# Side-chain swaps in a minibinder against a PX domain-containing protein

How does a helix settle against a surface crowded with aromatic rings? Tryptophan and phenylalanine offer broad, oily faces, but their shapes are rigid, and any polar group buried beside them must give up its water. This site, on a PX domain-containing protein from Cucujiformia, poses that problem to a 70-residue minibinder.

Target sequence: MACFWFNQNKTRIEIPSTEEIANVTFYKIQVFVGEFNWTVNHRYSEFYQLHNQLVVDHGVSKDILPSKKVIRNKHLMFIENRRKGLEEYLQKILIFLKTNYAQVVCRFFTF

Starting binder: NKKEREKKVKKLSPAARKVYRKLKRKTKGNPKALDKFLKLVEKMQKKFGVSELPEELLMIASAVASSALQ

Folding the sequences together gives this model.
Amino acid sequence: MACFWFNQNKTRIEIPSTEEIANVTFYKIQVFVGEFNWTVNHRYSEFYQLHNQLVVDHGVSKDILPSKKVIRNKHLMFIENRRKGLEEYLQKILIFLKTNYAQVVCRFFTF
Amino acid sequence: NKKEREKKVKKLSPAARKVYRKLKRKTKGNPKALDKFLKLVEKMQKKFGVSELPEELLMIASAVASSALQ
Repeated sequence: MACFWFNQNKTRIEIPSTEEIANVTFYKIQVFVGEFNWTVNHRYSEFYQLHNQLVVDHGVSKDILPSKKVIRNKHLMFIENRRKGLEEYLQKILIFLKTNYAQVVCRFFTF
Repeated sequence: NKKEREKKVKKLSPAARKVYRKLKRKTKGNPKALDKFLKLVEKMQKKFGVSELPEELLMIASAVASSALQ
């Protein structure tokens, strides 16, 4: 029974901001589960790894994750667009999985 | 208060102590995060009337405690 608490409670997320650490963009994810809320930080490659597992194991559509391609000459606009896309992605994942969250999803939201 | 914190750690279940050690490494021993984790575990145990918390709740407590550093 992975994700027991997540599946027993209303789960919601936002990605309100980003942070640059050692030239890597981290997306600050605000997580709400029942009465608890907290933040976790993830970089794009971690979303990509999560997505690949969800596609294989849970039938998630390949094309709902924002593109892996980096646009260097408009860095701030690229990052803001990606932030919005990753937020929408996670919200779609929560709707698709509903009360059947896999352990990989719950770990993604706690680590 | 390092001595008080270590007394509380000795009283943790094996599962809770494992999560505490992960939090300690993640936060580089930051006492604010460690104390918040211990307080939150105690509050949850009291609220649910249990002597041990399942791993998922321990992970949530750790996430809440580490995010308090922000």

In the starting model, the binder's fourth helix makes most of the contacts, with help from the third. It meets a helical stretch of the target (Phe4, Trp5, Phe6), a strand region (Phe36, Trp38, Thr39) and the end of the chain (Arg107, Thr110, Phe111).

Every structure and outcome here is computed, and none is measured. Each design is compared with the parent sequence, meaning the best binder up to that point, and every swap is made in the binder.

## p.Val64His

What happens when histidine replaces Val64 in the fourth helix?

Prediction: The swap is predicted to be harmful. Val64 rests against the target's Trp38, whereas the histidine design has no reliable bound arrangement. A larger, polar ring probably suits this aromatic face less well than a compact hydrocarbon. Valine stays.

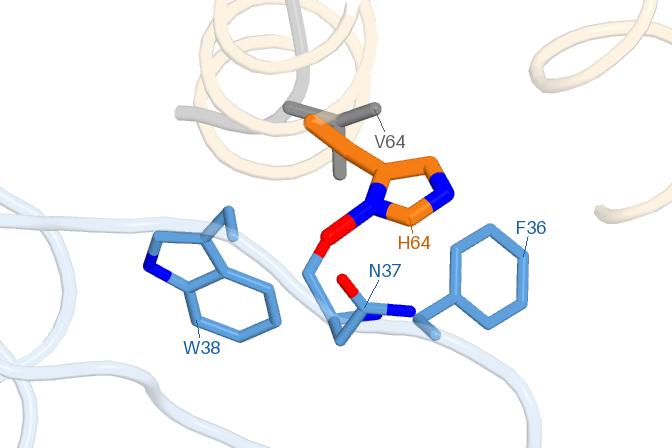
Position 64 in p.Val64His beside the target's Phe36, Asn37 and Trp38, with the old side chain gray, the new one orange and target residues blue. In every panel, a dashed line is a polar contact in that particular model; some don't hold up in repeat predictions, and the text doesn't count them.

## p.Leu57Lys

How does lysine fare in place of Leu57, earlier in the same helix?

Prediction: Predicted affinity decreases. Leucine lies against the target's Trp5, and with lysine the model finds no dependable placement for the binder. The likely cost is trading a branched, oily side chain for a charge that needs water. Leucine is retained.

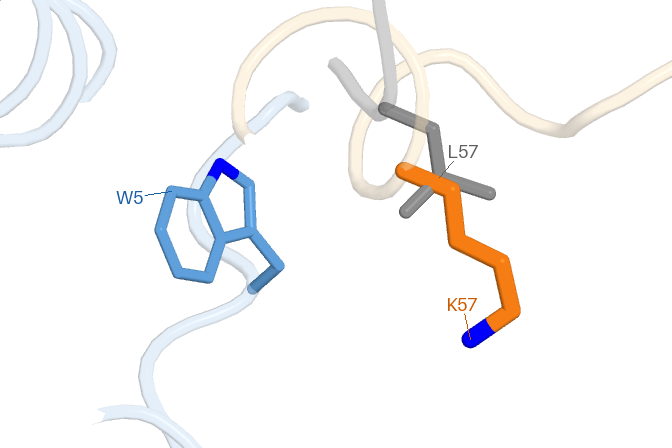
The p.Leu57Lys swap next to the target's Trp5.

## p.Ala61Met

What follows from lengthening Ala61, in the fourth helix, to methionine?

Prediction: This swap is predicted to be helpful. Alanine has no lasting contact with the target, but methionine reaches its Phe36, and the binder's Leu57 and Val64 now meet that ring too. The flexible, nonpolar chain appears to complete a hydrophobic pocket around it. This design becomes the parent sequence.

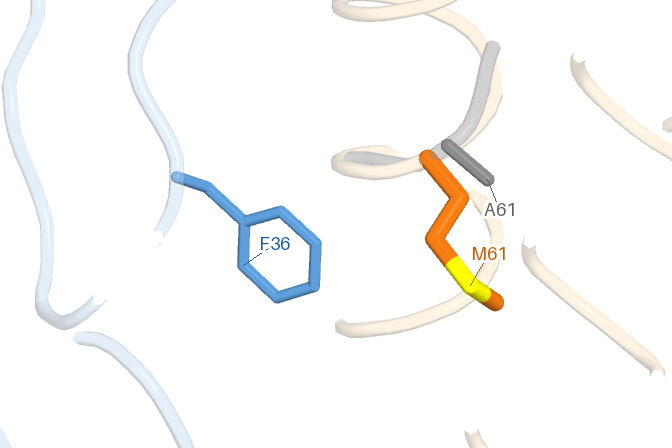
The p.Ala61Met swap and the target's Phe36.

## p.Ala63Tyr

What does tyrosine do in place of Ala63, also in the fourth helix?

Prediction: Predicted affinity decreases sharply. Alanine's methyl group sits against the target's Trp38, while the tyrosine design cannot be positioned with confidence. The helix probably lies too close to the target here to admit a ring. Alanine stays.

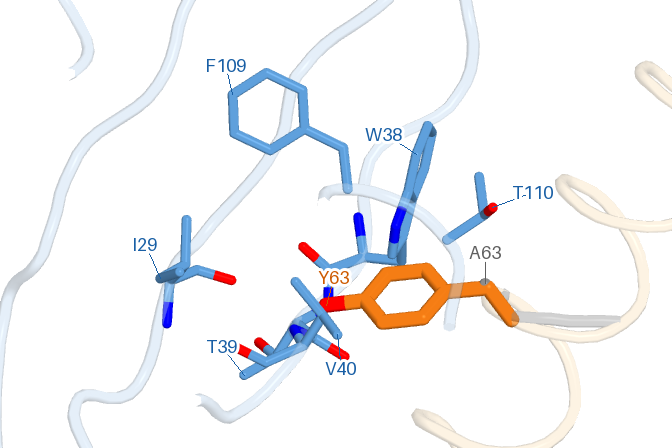
The p.Ala63Tyr design laid onto the parent's pose, near the target's Trp38, Thr39, Phe109 and Thr110.

## p.Ser62Gly

What is the effect of removing the side chain of Ser62 in the fourth helix?

Prediction: The swap is predicted to be harmless, leaving the design about level with its parent. Serine makes no consistent target contact, and glycine only grazes the target's Phe111, so little seems to be at stake. The parent sequence keeps serine.

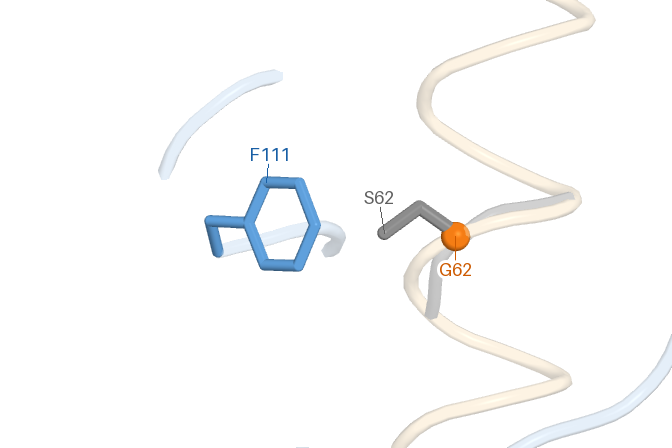
The p.Ser62Gly swap near the target's Phe111.

## p.Leu57Tyr

How does an aromatic ring compare with leucine at position 57?

Prediction: Tyrosine is predicted to be harmful. Leu57 now spans the target's Trp5 and Phe36. Tyrosine keeps Trp5 and reaches Phe4 but lets go of Phe36, while the binder's Met59 picks up the target's Arg107. Together with the lysine result, this suggests that the position needs leucine's shape as well as its nonpolar character. Leucine remains.

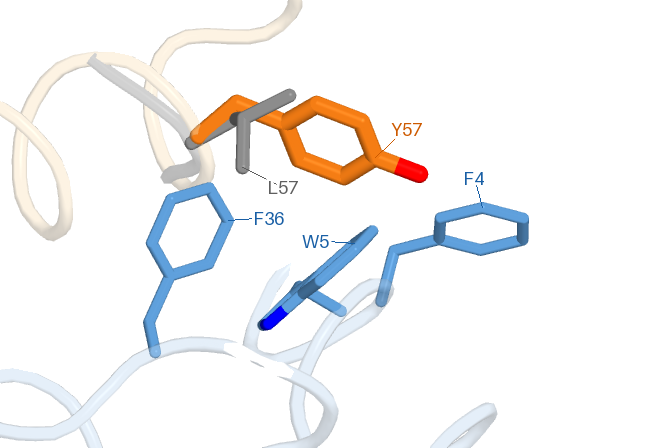
The p.Leu57Tyr swap among the target's Phe4, Trp5 and Phe36.

## p.Glu56Lys and p.Ile60Met

What happens when Glu56 becomes lysine and Ile60, one helical turn away, becomes methionine?

Prediction: Predicted affinity decreases, and no trustworthy complex emerges. In the parent, Glu56 lies along the target's Cys3 to Phe6 and hydrogen-bonds to the backbone of Phe4, Trp5 and Phe6. Ile60 nestles among the target's Trp5, Phe6, Phe36 and Trp38. Lysine cannot accept hydrogen bonds as a carboxylate does, and methionine lacks isoleucine's branched shape, so either could be responsible. Neither is kept.

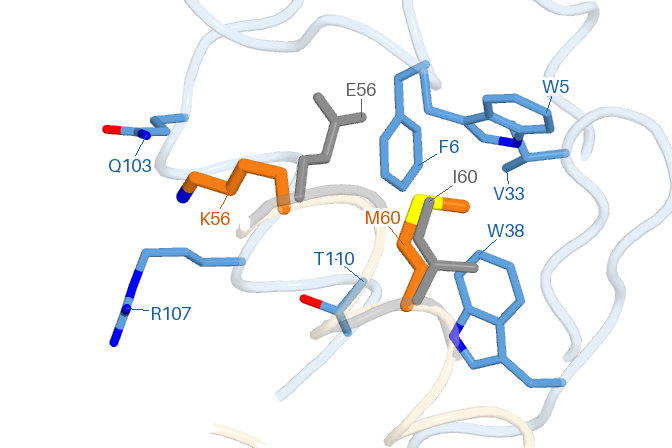
The p.Glu56Lys and p.Ile60Met design laid onto the parent's pose, with the target's Trp5, Phe6, Trp38 and Arg107.

## p.Ile60His

What does histidine alone do at position 60?

Prediction: The swap is predicted to be very harmful. Isoleucine fills the space among the target's Trp5, Phe6, Phe36 and Trp38, and with histidine the bound position becomes uncertain. Burying polar ring nitrogens among these aromatics is probably costly, and a flat ring may fill the space poorly. Isoleucine stays.

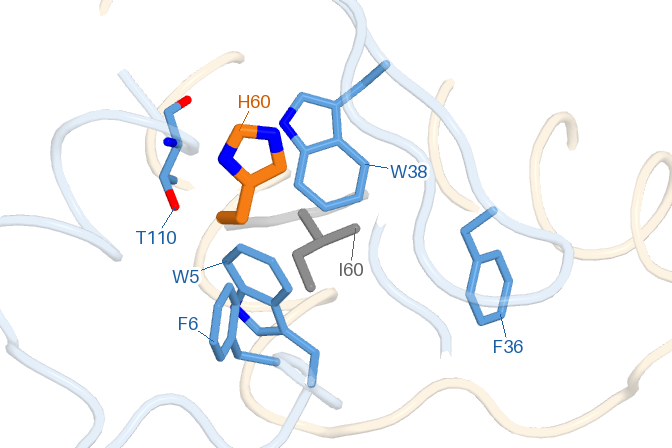
The p.Ile60His swap amid the target's Trp5, Phe6, Phe36 and Trp38.

## p.Ile60Asn and p.Ser67Ala

How does the design respond to asparagine at 60 with alanine at 67, near the end of the fourth helix?

Prediction: There is a large decrease in predicted affinity, again without a reliable complex. Asparagine puts an amide where Ile60 meets the target's aromatic cluster, and alanine removes the hydroxyl of Ser67, which lies against the target's Trp38 and Thr39. The histidine result makes position 60 the likelier cause, but the swaps are not separated here. Both are dropped.

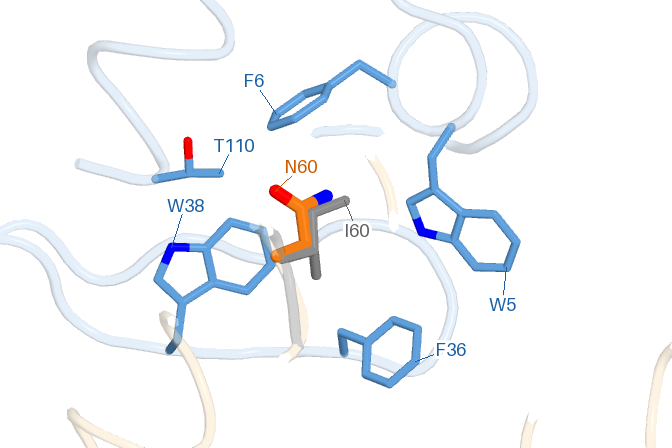
The p.Ile60Asn swap laid onto the parent's pose, among the target's Trp5, Phe6, Phe36 and Trp38.

## p.Glu4Lys

What comes of reversing the charge of Glu4 in the binder's first helix?

Prediction: Predicted affinity decreases steeply. The binder's Glu4 has no persistent contact with the target, yet the lysine design lacks a dependable binding mode. The contacts do not explain this, although adding positive charge to an already lysine-rich helix might unsettle the fold. Glutamate is retained.

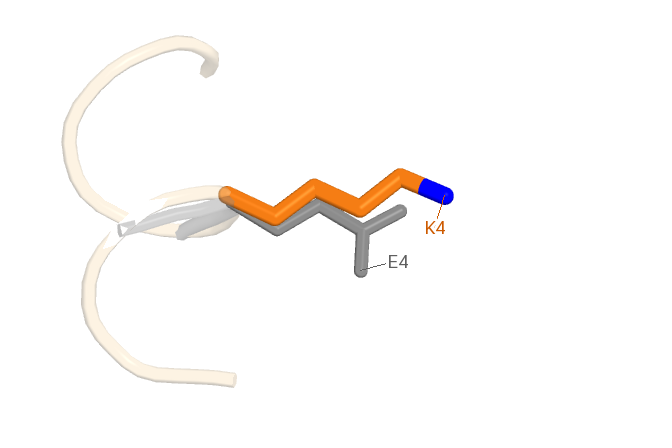
The p.Glu4Lys design laid onto the parent's pose, with no target residue close enough to be drawn.

## p.Glu56Asp

What happens when the acidic side chain at 56 is shortened by one carbon?

Prediction: Predicted affinity increases. Aspartate keeps glutamate's contacts with the target's Cys3 to Phe6, including the backbone hydrogen bonds. The binder's Pro54 gains the target's Phe4 and Ile60 gains its Val33, although Ser67 loses its Trp38. A carboxylate suits exposed backbone NH groups, and the shorter tether may draw the binder closer while giving up less flexibility. This design is the new parent sequence.

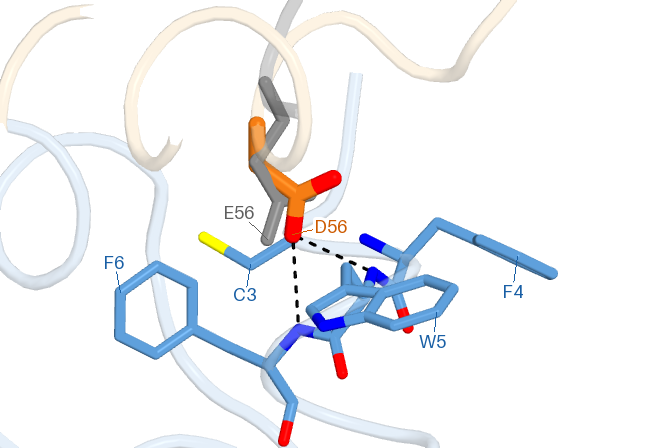
The p.Glu56Asp swap beside the target's Cys3, Phe4, Trp5 and Phe6.

## p.Lys47Met and p.Glu55Lys

What is the effect of methionine at 47, in the third helix, combined with lysine at 55, in the fourth?

Prediction: The pair is predicted to be harmful. Lys47 forms a salt bridge with the target's Glu35, whereas methionine holds no lasting contact. Glu55 has no steady partner, and its replacement merely brushes the target's Gln103. The lost bridge may matter, as may a new positive charge in the vicinity of the target's Arg107. Neither swap is carried forward.

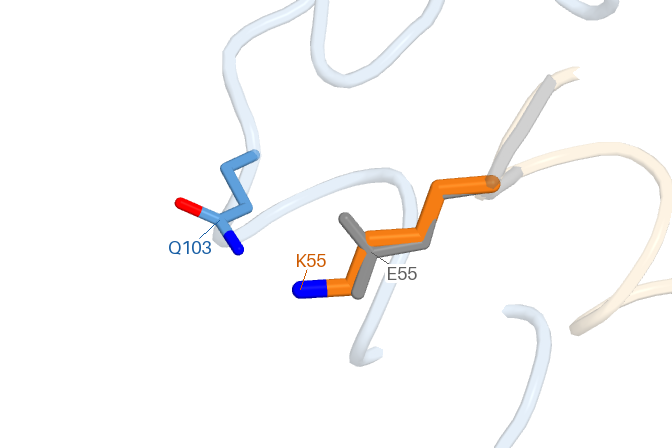
The p.Glu55Lys swap near the target's Gln103.

## p.Lys26Arg and p.Asp56Glu

What follows when Lys26, in the second helix, becomes arginine and position 56 returns to glutamate?

Prediction: Predicted affinity decreases greatly. Lys26 skims the target's Thr110 and Phe111, while arginine makes no stable contact. Glutamate preserves the backbone hydrogen bonds, but the binder's Pro54, Ile60 and Ala63 lose the target's Phe4, Val33 and Thr110, respectively. This largely undoes the packing gained with aspartate, which points to position 56 without ruling out a cost from arginine. The parent sequence stands.

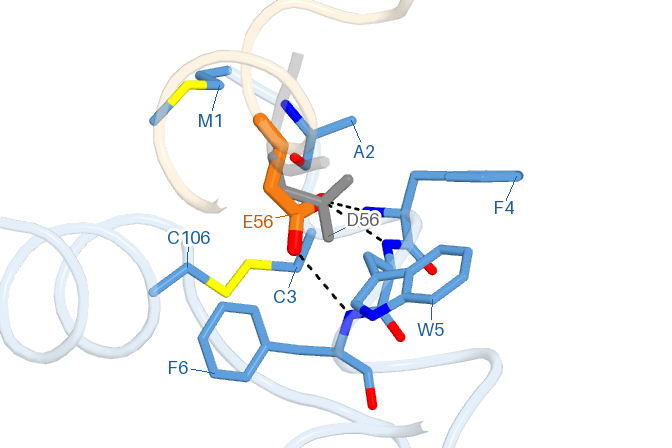
The p.Asp56Glu swap alongside the target's Cys3, Phe4, Trp5 and Phe6.

## p.Met44Glu and p.Ser62Gly

How does glutamate at 44, in the third helix, fare together with glycine at 62?

Prediction: Together they are predicted to be helpful. Met44 touches the target's Trp5 and Phe36, and glutamate retains only Phe36. Gly62 lightly touches the target's Phe111, where serine has no steady contact. Elsewhere, the binder's Lys26 settles onto Phe111, and Ser67 regains the target's Trp38.

The binder may be seated slightly differently, but the contacts give no clear cause. Glycine alone makes little difference in an earlier parent, yet glutamate is never tested alone, so the credit belongs to the pair. Both enter the parent sequence.

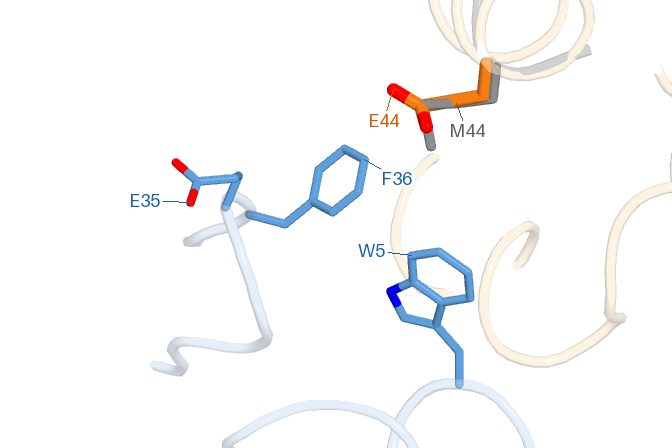
The p.Met44Glu swap near the target's Trp5, Glu35 and Phe36.

## p.Lys26Arg and p.Asp56Glu with Glu44 and Gly62 present

What do arginine at 26 and glutamate at 56 do in this updated parent sequence?

Prediction: The combination is again predicted to be very harmful. This time arginine keeps lysine's contact with the target's Phe111, and glutamate still makes the backbone hydrogen bonds. However, the binder's Phe48, Pro54 and Ile60 lose the target's Trp5, Phe4 and Val33, respectively. The recurring losses support the idea that the longer acid disturbs the surrounding fit, though arginine's share remains unknown. Lys26 and Asp56 stay.

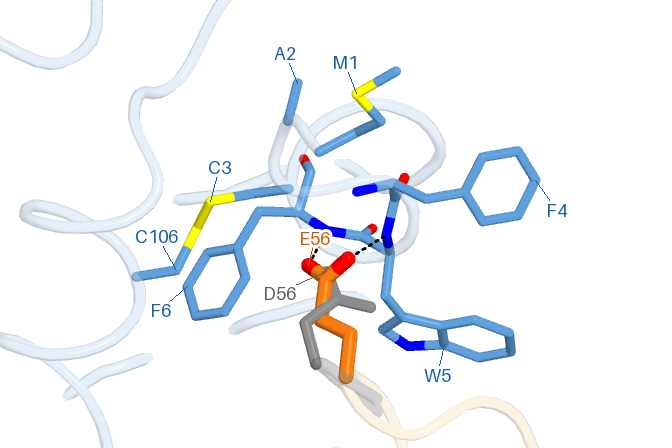
The p.Asp56Glu swap in the updated parent, beside the target's Cys3, Phe4, Trp5 and Phe6.

## p.Met59Thr and p.Ser67Val

What happens with threonine at 59 and valine at 67, both in the fourth helix?

Prediction: A large decrease in affinity is predicted. Threonine, like Met59, contacts the target's Thr110 and Phe111, but offers less nonpolar surface. Ser67 rests on the target's Trp38 and hydrogen-bonds to the backbone of its Thr39, whereas valine has no hydroxyl and only grazes both. The binder's Lys22 gains a hydrogen bond to the backbone of the target's Phe111, apparently too little compensation. Either swap could drive the loss, and both are discarded.

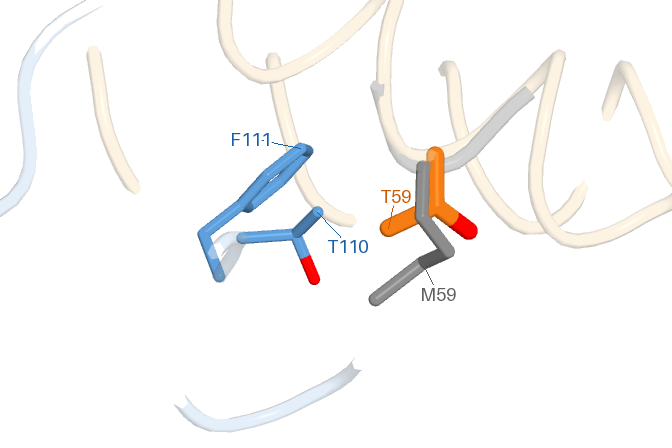
The p.Met59Thr swap by the target's Thr110 and Phe111.

## p.Met59Tyr

How does tyrosine compare with methionine at position 59?

Prediction: Predicted affinity increases. Tyrosine keeps methionine's contacts with the target's Thr110 and Phe111 and extends to its Arg107, which also forms a salt bridge with the binder's Glu55. A broad ring can lie against both aromatic and arginine side chains, and may hold this arginine in place for the acid. Tyr59 joins the parent sequence.

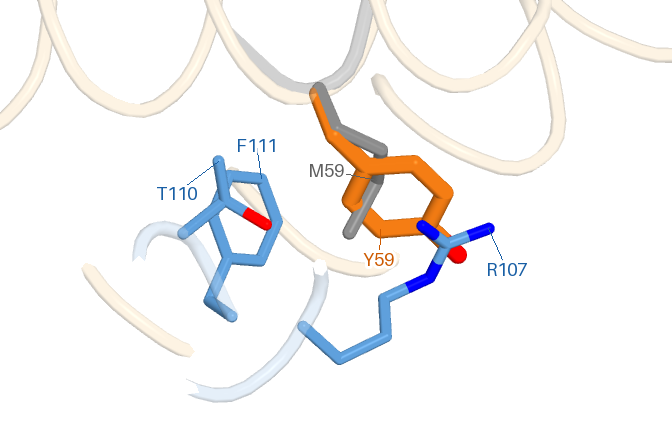
The p.Met59Tyr swap among the target's Arg107, Thr110 and Phe111.

## p.Tyr59Val

What does valine do in place of that tyrosine?

Prediction: The swap is predicted to be very harmful. Valine keeps the target's Thr110 and meets its Met1, but gives up Arg107 and Phe111. The Glu55 salt bridge also goes, as does the contact between the binder's Leu23 and the target's Phe111.

New contacts appear: the binder's Asp56 meets the target's Met1, Ala63 meets its Phe111, and Lys22 hydrogen-bonds to that residue's backbone. They do not make up the loss. Valine, like threonine, is short and branched near the backbone, so it probably lacks the reach this position needs. Tyrosine stays.

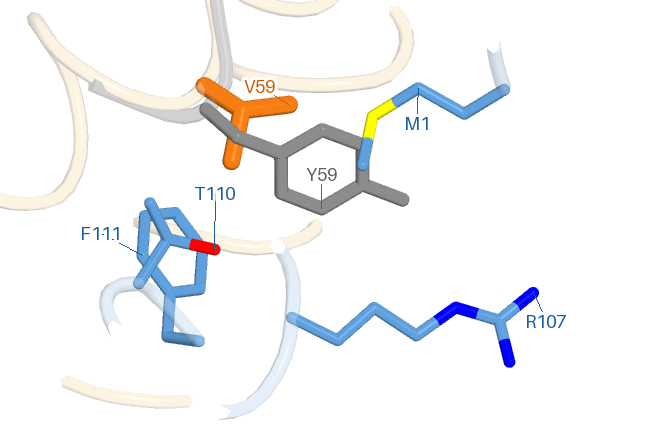
The p.Tyr59Val swap with the target's Met1, Arg107, Thr110 and Phe111.

## The resulting binder

The best design overall is the one produced by p.Met59Tyr, which also carries p.Met44Glu, p.Glu56Asp, p.Ala61Met and p.Ser62Gly. Its predicted affinity is far greater than that of the starting binder, and its interface is modelled with confidence.

Final binder: NKKEREKKVKKLSPAARKVYRKLKRKTKGNPKALDKFLKLVEKEQKKFGVSELPEDLLYIMGAVASSALQ

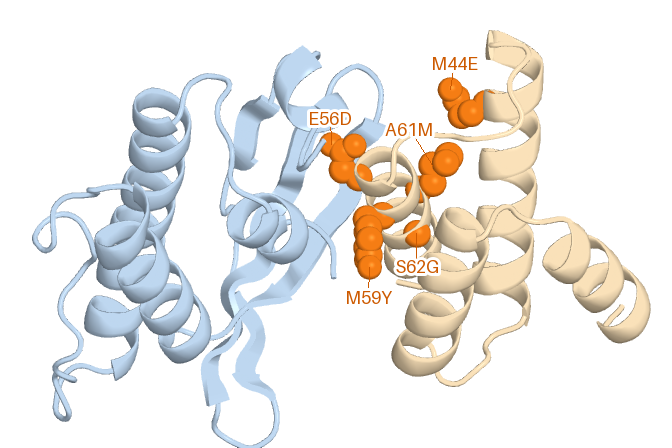
The whole final complex, with the target pale blue, the binder pale orange and the side chains that differ from the start shown as orange spheres.

## What this target wants from a binder

The predictions favor a helix with a closely fitted nonpolar face. Binder Ile60 sits at its center, among the target's Trp5, Phe6, Val33, Phe36 and Trp38. Leu57, Met61 and Val64 gather around the target's Phe36, and small Ala63 fits against its Trp38.

On one side, the predictions favor a short acid, Asp56, hydrogen-bonded to the backbone of the target's Phe4 to Phe6. On the other, Ser67 bonds to the backbone of the target's Thr39, although its contribution is never isolated. Position 59 does best with a large aromatic side chain spanning the target's Arg107, Thr110 and Phe111, with Glu55 nearby for a salt bridge. Glu44 and Gly62 are supported only as a pair.

The predictions argue against polar or charged side chains at binder positions 57, 60 and 64, tyrosine at 57 or 63, the longer acid at 56, and short branched residues at 59. They also disfavor lysine at binder position 4, even though it lies away from the interface.